User: The target is a DinB family protein from Reichenbachiella sp.

Target sequence: MTVDQLIHKLEEIYGGNPWHGASMTGLLSSVPNEHFSLPVSPGEKTISHILEHIIAWRQFAIEKLKENQSFDIPLNTEADWPKPQSSSNPKQYYLDRLNQSQRELLSLLKTKDDTWLNEDTHNKSYKNNYLIQGIVEHDLYHSGQIGIFNSLLVAQNNSN

Starting nanobody: ELQLVESGGGLVQAGGSLTVSCAASGFTERIRLMGWSRQAPGKERELVAMIFLTGDTDYADTVEGRFTISRDNAKNTLYLQMNSLKPEDTAMYYCVAVAALSPFSIFNFETYWGQGTQVTVSG

Backbone model:
């Protein structure tokens, strides 16, 4: 994929009209504010935890776009899965953080050409093209997980 | 329509074992997650085990090591093997499935419940 194709894909899945239905922001707008902090998985993970994970890996891509060669996220650590902060309005809090992440990611990506896409991601065994495509796939996967969790929460509240 | 029908509940003595099952029918190809919830008298419904489309499983701490969730994709049947049963495991056990609203939907889901099967642990 070219840089322009990757930018279009990131815009489409975030706030556009993807062929699979709602965008990420459309999905999050439909989630009740109180569901962001409720556990669904038998573990402690919540929708806010998933959003922190999404934002963390978007920040990883941002740092690689800035050529911050020392930045890394060790897997299975708090950097990989940051704990959510308490908020009275978690929906707006995460929408604002995602919007800021999206603007920065796209702004930086617009400064690159296709040559950068063929360069190695620093300290990784993959190319920058693979990294950015991976962010698209990661966002979609975890947004689907958010949709699943929200459906379970709606159904459980109706049963109780 | 997705339909879920549980069976296999009953009375069992503490320390015993029981397997409950859930037969899924309808648009089963849209299922993205299945699981078992339980509701004890006077308590809220709790999800005790789930299995993702990938085959990955997750368990509540109260049942981990004693309960095993599995599915037979060819028969569209979900199982919960319950070992080392305790009186605290007494509950109505509900099969739950989360299904996509269309074959290509990845963000829009609906949750379906069975009618439940009673498990009573005495002793």
């Amino acid at each position: 994929m070219t840089v322009d194709q990757l930018i279009h894909k990131l815009e489409e899945i975030y706030g556009g009209n993807p062929w699979h239905g709602a965008s990420m922001t459309g999905l999050l707008s439909s989630v009740p504010n109180e569901h962001f902090s409720l556990p669904v998985s038998p573990g402690e993970k919540t929708i806010s935890h998933i959003l922190e994970h999404i934002i963390a890996w978007r920040q990883f891509a941002i740092e690689k776009l800035k050529e911050n060669q020392s930045f890394d996220i060790p897997l299975n650590t708090e950097a990989d899965w940051p704990k959510p902060q308490s908020s009275s309005n978690p929906k707006q809090y995460y929408l604002d953080r995602l919007n800021q992440s999206q603007r920065e990611l796209l702004s930086l990506l617009k400064t690159k050409d296709d040559t950068w896409l063929n360069e190695d991601t620093h300290n990784k065994s993959y190319k920058n093209n693979y990294l950015i495509q991976g962010i698209v796939e990661h966002d979609l996967y975890h947004s689907g997980q958010i949709g699943i969790f929200n459906s379970l929460l709606v159904a459980q509240n109706n049963s109780n | 329509e997705l339909q879920l029908v549980e069976s296999g509940g009953g009375l069992v003595q503490a320390g015993g074992s029981l397997t409950v099952s859930c037969a899924a029918s309808g648009f089963t190809e849209r299922i993205r997650l299945m699981g078992w919830s339980r509701q004890a008298p006077g308590k809220e419904r709790e999800l005790v085990a789930m299995i993702f489309l990938t085959g990955d499983t997750d368990y509540a701490d109260t049942v981990e090591g004693r309960f095993t969730i599995s599915r037979d994709n060819a028969k569209n049947t979900l199982y919960l093997q319950m070992n080392s049963l305790k009186p605290e495991d007494t509950a109505m056990y509900y099969c739950v499935a989360v299904a996509a609203l269309s074959p290509f939907s990845i963000f829009n889901f609906e949750t379906y419940w069975g009618q439940g099967t009673q498990v009573t642990v005495s002793g």

All structures and binding outcomes here are computed predictions, not measurements.

With residues numbered sequentially along each chain, what does Thr54Gly + Val98Ala + Leu101Val do to the binder?

Model: Only Val98, in CDR3, has steady target contacts, against Ile148 and Leu152. Predicted affinity rises, and this variant becomes the incumbent. Ala98 keeps the Ile148 contact, which the binder's Phe52 now shares. A smaller side chain may let that helix settle closer, though the other substitutions could contribute.

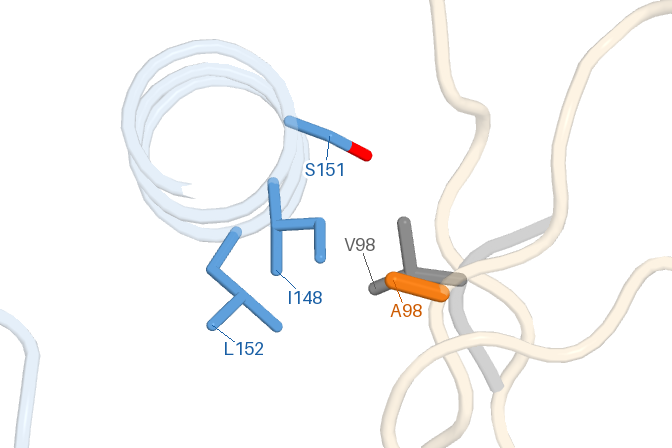
Val98Ala, old side chain gray and new orange, with target Ile148, Ser151 and Leu152 in blue. Only one of the repeated predictions is pictured each time, with dashes for its possible hydrogen bonds; the text goes by what most predictions agree on, which may be fewer bonds.

User: What about Asp56Phe + Phe109Met?

Model: Asp56 in CDR2 grazes target Tyr141. Phe109 in CDR3 covers target Gly144, Gly147 and Ile148, its backbone hydrogen-bonding to Ser151. The pair ranks worse than the incumbent. Phe56 finds no steady partner, and Met109 retains only Gly147 and Ile148. Glycines leave a flat patch on a helix, which probably suits an aromatic ring.

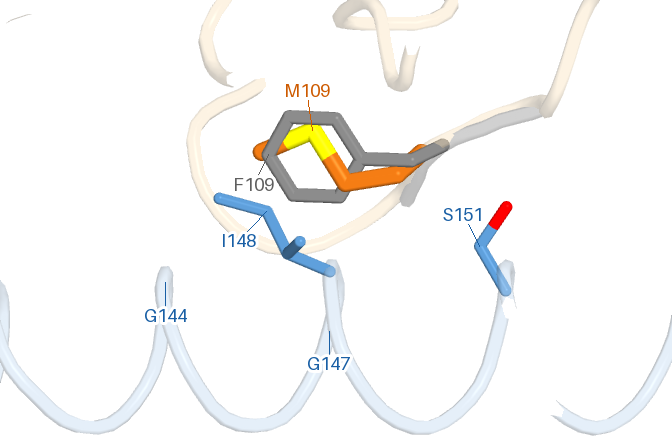
Phe109Met beside target Gly144, Gly147, Ile148 and Ser151.

User: How does Leu33Tyr + Asp58Glu fare?

Model: Leu33 in CDR1 rests on target Ile148. Asp58 in CDR2 lies against target Pro42 and hydrogen-bonds to Ser41 and the Gly43 backbone. The calculation strongly disfavors the variant and cannot place it reliably. Either larger side chain might crowd its site, but there are no dependable contacts to check.

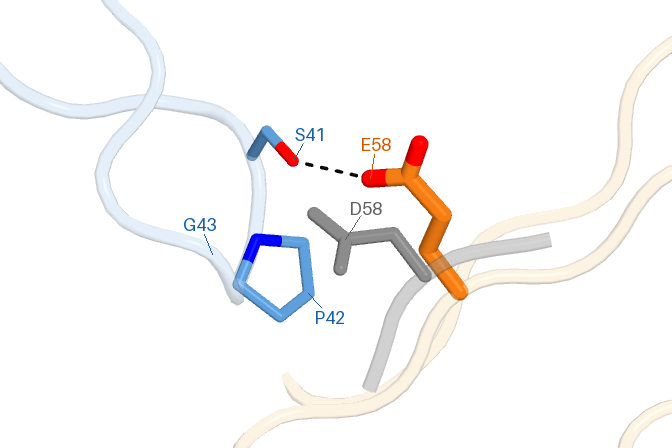
Asp58Glu with target Ser41, Pro42 and Gly43.

User: And Phe109Ser + Glu110Tyr?

Model: Phe109 covers the target's glycine patch, while Glu110 only brushes target Ser151. Predicted affinity falls steeply, and the binding geometry becomes uncertain. Losing the ring is a plausible cause, since serine offers little nonpolar surface, but Tyr110 may share the blame.

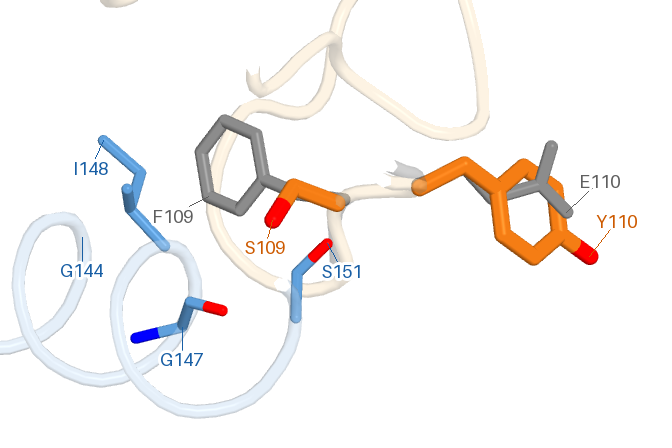
Phe109Ser + Glu110Tyr laid onto the earlier design's pose, with target Gly144, Gly147, Ile148 and Ser151.

User: What happens with Phe104Lys + Thr111Val?

Model: In CDR3, Phe104 leans on target Trp19, and Thr111 hydrogen-bonds with target Ser151 and touches Ala155. The variant is predicted to bind better and becomes the incumbent. Lys104 still meets Trp19, while Val111 nestles against target Ser151, Leu152 and Ala155. Nonpolar packing may outweigh the lost hydrogen bonds, even as the binder's Phe107 loses target Met24 and Leu140, but neither substitution is tested alone.

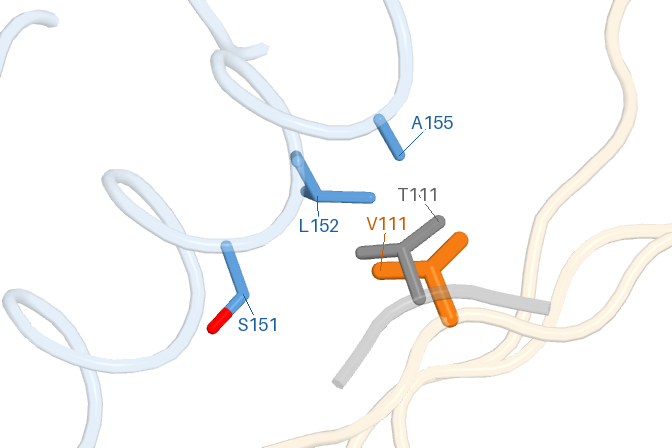
Thr111Val with target Ser151, Leu152 and Ala155.

User: What does Asp56Glu + Ala100Lys do?

Model: Neither residue holds a steady target contact in the incumbent. The pair is computed to be favorable and is carried forward. Glu56 hydrogen-bonds to target Gln145, Lys100 in CDR3 has no steady partner, and the binder's Lys104 leaves target Trp19. Glutamate's extra reach is a likely explanation, though Lys100 may also matter.

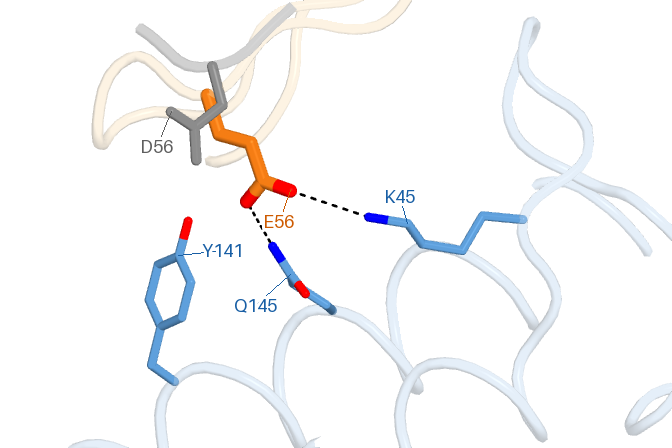
Asp56Glu with target Lys45, Tyr141 and Gln145.

User: How about Ser105Ala + Asn108Arg?

Model: Both CDR3 residues lack lasting contact with the target. The variant ranks better and takes over as incumbent. Neither new side chain engages the target steadily, so the contacts do not explain the gain.

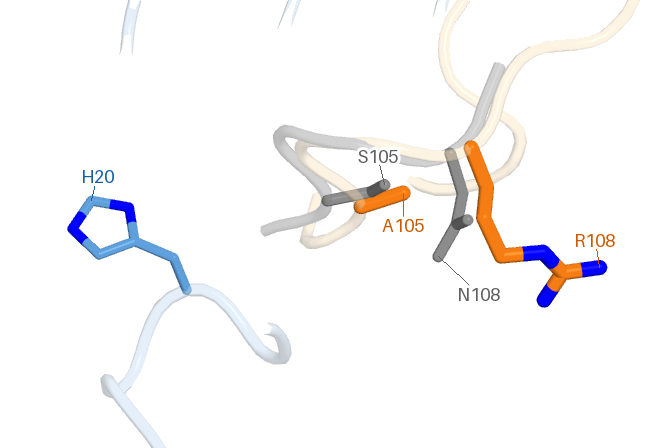
Ser105Ala + Asn108Arg with target His20.

User: What comes of Arg32Ile + Ile106Ala?

Model: Arg32 in CDR1 skims target Ile148, and Ile106 in CDR3 skims target Ala22 and Gly144. Predicted affinity falls sharply. Ile32 sits against Ile148, and Ala106 meets target His20 with a backbone-to-backbone hydrogen bond, but the binder's Phe107 loses target Ser23. The original residues may support the loop shapes more than their light contacts suggest.

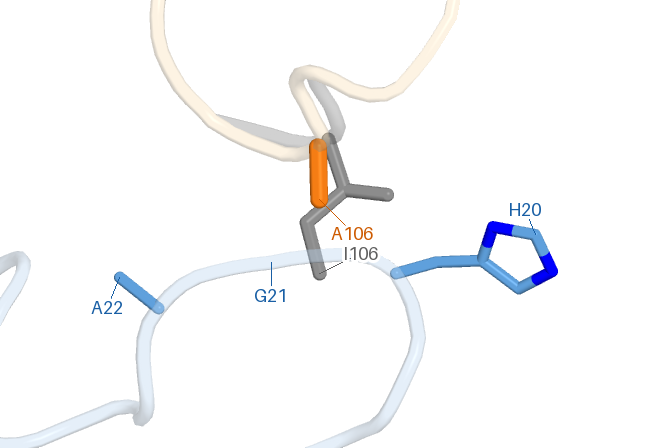
Ile106Ala with target His20, Gly21 and Ala22.

User: And Asp58Asn + Lys104Ser?

Model: Asp58 grips the target's Ser41 to Gly43 loop, while Lys104 hardly reaches target His20. The calculation disfavors this pair. Ser104 stays similarly peripheral, and Asn58 only grazes target Ser41, Pro42 and Lys45, although the binder's Phe52 gains target Phe149. Asparagine is about aspartate's size, so the lost hydrogen bonds may depend on the carboxylate.

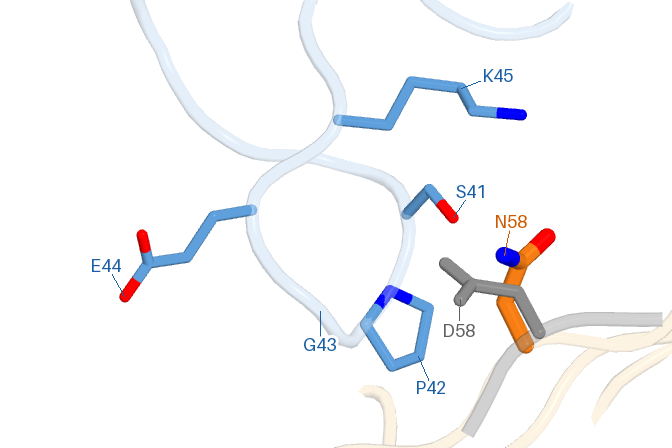
Asp58Asn with the target loop from Ser41 to Lys45.

User: What about Asp58Leu + Ile106Gly?

Model: Asp58 hydrogen-bonds to that same loop, and Ile106 lightly touches target Ala22 and Gly144. The variant is predicted to bind worse. Leu58 merely brushes target Phe149, and Gly106 makes a backbone hydrogen bond with target His20. The binder's Phe107 trades target Ser23 for His20, while its Phe52 and Lys104 gain packing. That apparently fails to offset a side chain at 58 that cannot hydrogen-bond, or glycine's added flexibility.

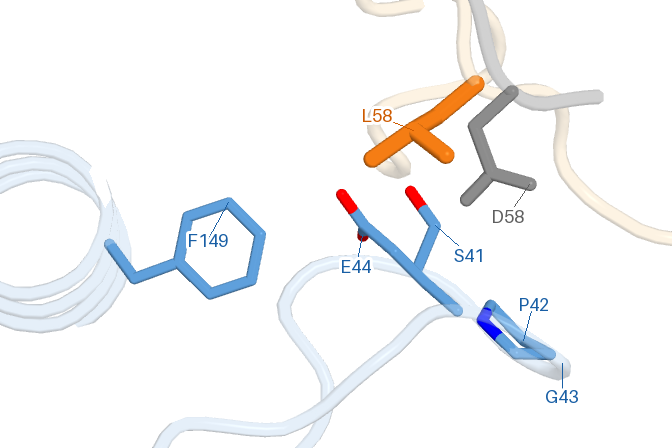
Asp58Leu with target Ser41 to Glu44 and Phe149.

User: How does Lys100Pro + Phe107Tyr turn out?

Model: Lys100 has no steady partner, whereas Phe107 in CDR3 sits among target Ala22, Ser23, Leu27, Ser143 and Gly144. This trial ranks far worse. Tyr107 keeps those neighbors and Pro100 gains none, while the binder's Glu56 loses a hydrogen bond to target Tyr141. Burying a hydroxyl may be costly, or proline may distort CDR3; the contacts do not settle which.

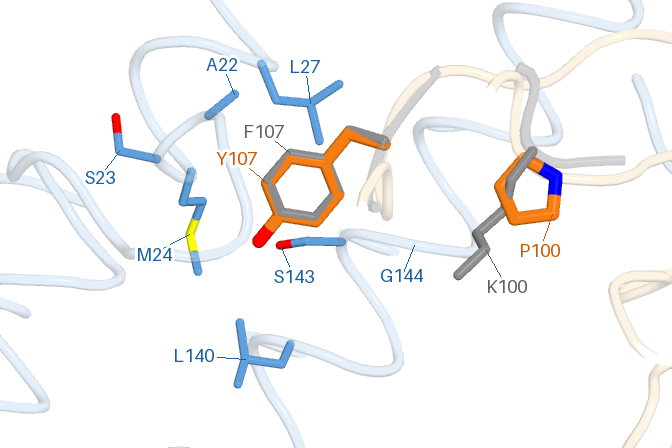
Lys100Pro + Phe107Tyr with target residues including Ala22, Ser23, Leu27, Ser143 and Gly144.

User: What does Arg32Leu + Phe52Asn do?

Model: Arg32 grazes target Ile148, and Phe52 in CDR2 lies across target Gln145 and Ile148. The pair is computed to be very unfavorable. The binder shifts, putting Leu32 on target Leu140 and Asn52 on target Tyr141, and its Glu56 loses the hydrogen bonds to target Tyr141 and Gln145. The ring, the arginine or both probably help hold the original orientation.

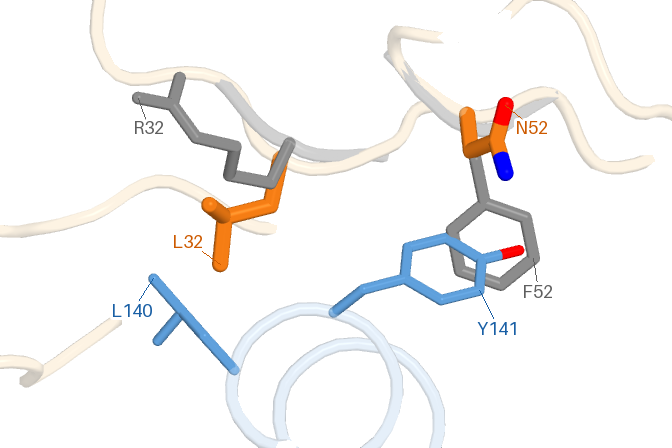
Arg32Leu + Phe52Asn with target Leu140 and Tyr141, the old binder laid onto the new pose.

User: And Asp58Gln + Phe107Ile?

Model: Asp58 holds the target's Ser41 loop, and Phe107 occupies the site around target Leu27. Predicted affinity falls a long way. Ile107 reaches the same residues as the ring, but Gln58 only skims target Pro42. The binder's Phe52 loses target Ile148, and its Glu56 loses target Gln145. Releasing the loop may loosen CDR2, and branched isoleucine may fill its site less well.

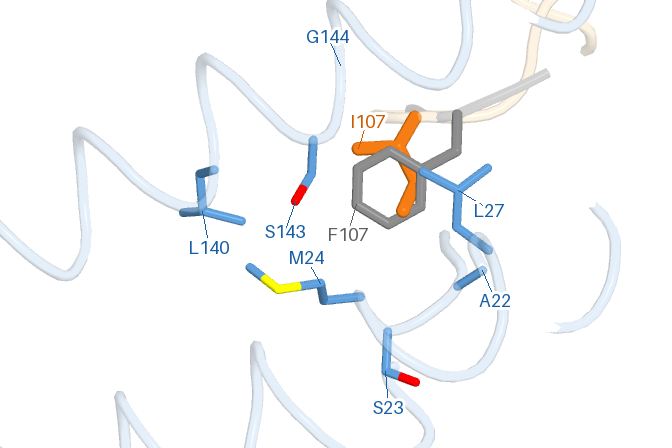
Phe107Ile with target residues including Ala22, Ser23, Leu27, Ser143 and Gly144.

User: What happens with Leu33Ile + Asp58Ser?

Model: Leu33 touches target Ile148 and Leu152, and Asp58 engages target Ser41, Pro42 and Gly43. The calculation heavily disfavors the change. Ile33 keeps its partners, but Ser58 retains only the Ser41 hydrogen bond. The binder's Glu56 loses its bonds to target Tyr141 and Gln145, and its Phe52 trades target Ile148 for Phe149. Serine may be too short to secure CDR2, though isoleucine's branching could also hurt.

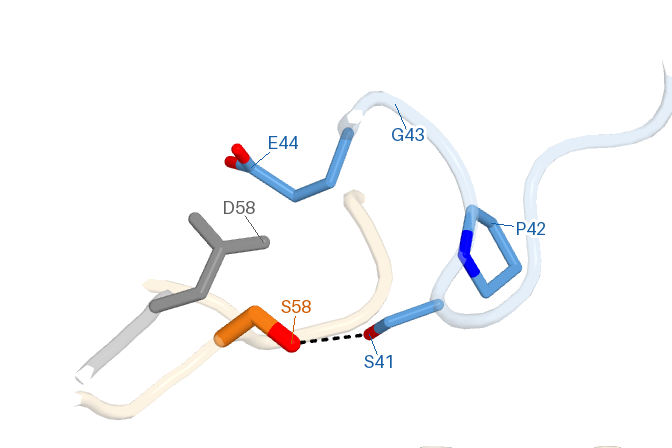
Asp58Ser with target Ser41, Pro42, Gly43 and Glu44.

User: How about Arg32Lys + Phe107Ile + Phe109Leu?

Model: Arg32 brushes target Ile148, Phe107 fills the site by target Leu27, and Phe109 covers target Gly147 and Ile148. The variant is predicted to bind much worse. In a shifted pose, Lys32 forms a salt bridge with target Glu137, Leu109 moves to target Leu140 and Gly144, and Ile107 makes only glancing contacts. The binder's Met50 leaves target Ser41 and Pro42. Aliphatic side chains may not anchor CDR3 as the rings do, although Lys32 could also drive the shift.

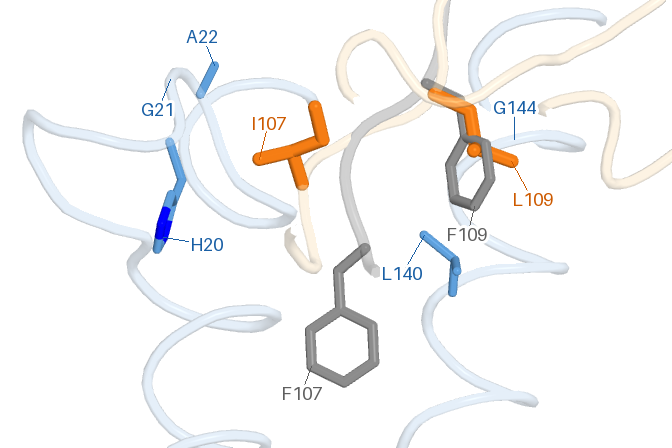
Phe107Ile + Phe109Leu with target His20 to Ala22, Leu140 and Gly144, the old binder laid onto the new pose.

User: Which design is best overall, and what does this target want?

Model: The incumbent from the seventh trial, which ranks far better than the start and has a confidently predicted interface. It carries Thr54Gly + Asp56Glu + Val98Ala + Ala100Lys + Leu101Val + Phe104Lys + Ser105Ala + Asn108Arg + Thr111Val.

Final sequence: ELQLVESGGGLVQAGGSLTVSCAASGFTERIRLMGWSRQAPGKERELVAMIFLGGETDYADTVEGRFTISRDNAKNTLYLQMNSLKPEDTAMYYCVAAAKVSPKAIFRFEVYWGQGTQVTVSG

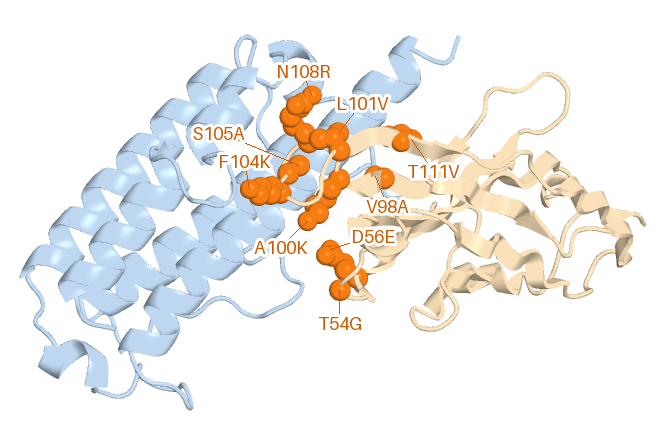
The final complex, target pale blue and binder pale orange, with side chains that differ from the start as orange spheres.

The predictions favor nonpolar cover along the target helix from Ser143 to Ala155. The binder supplies rings at Phe52, Phe107 and Phe109, aliphatic side chains at Leu33 and Val111, and a small residue at 98. They also favor two acidic binder residues of particular lengths: Asp58 for the target's Ser41 loop, where the binder's Leu47 and Met50 add packing, and Glu56, which in the final model hydrogen-bonds to target Tyr141 and Gln145 and forms a salt bridge with Lys45.

Substitutions always come in groups here, so each preference is an inference. Still, the predictions argue against replacing the binder's Asp58, Leu33 or those three rings, and against treating its lightly contacting Arg32 and Ile106 as expendable.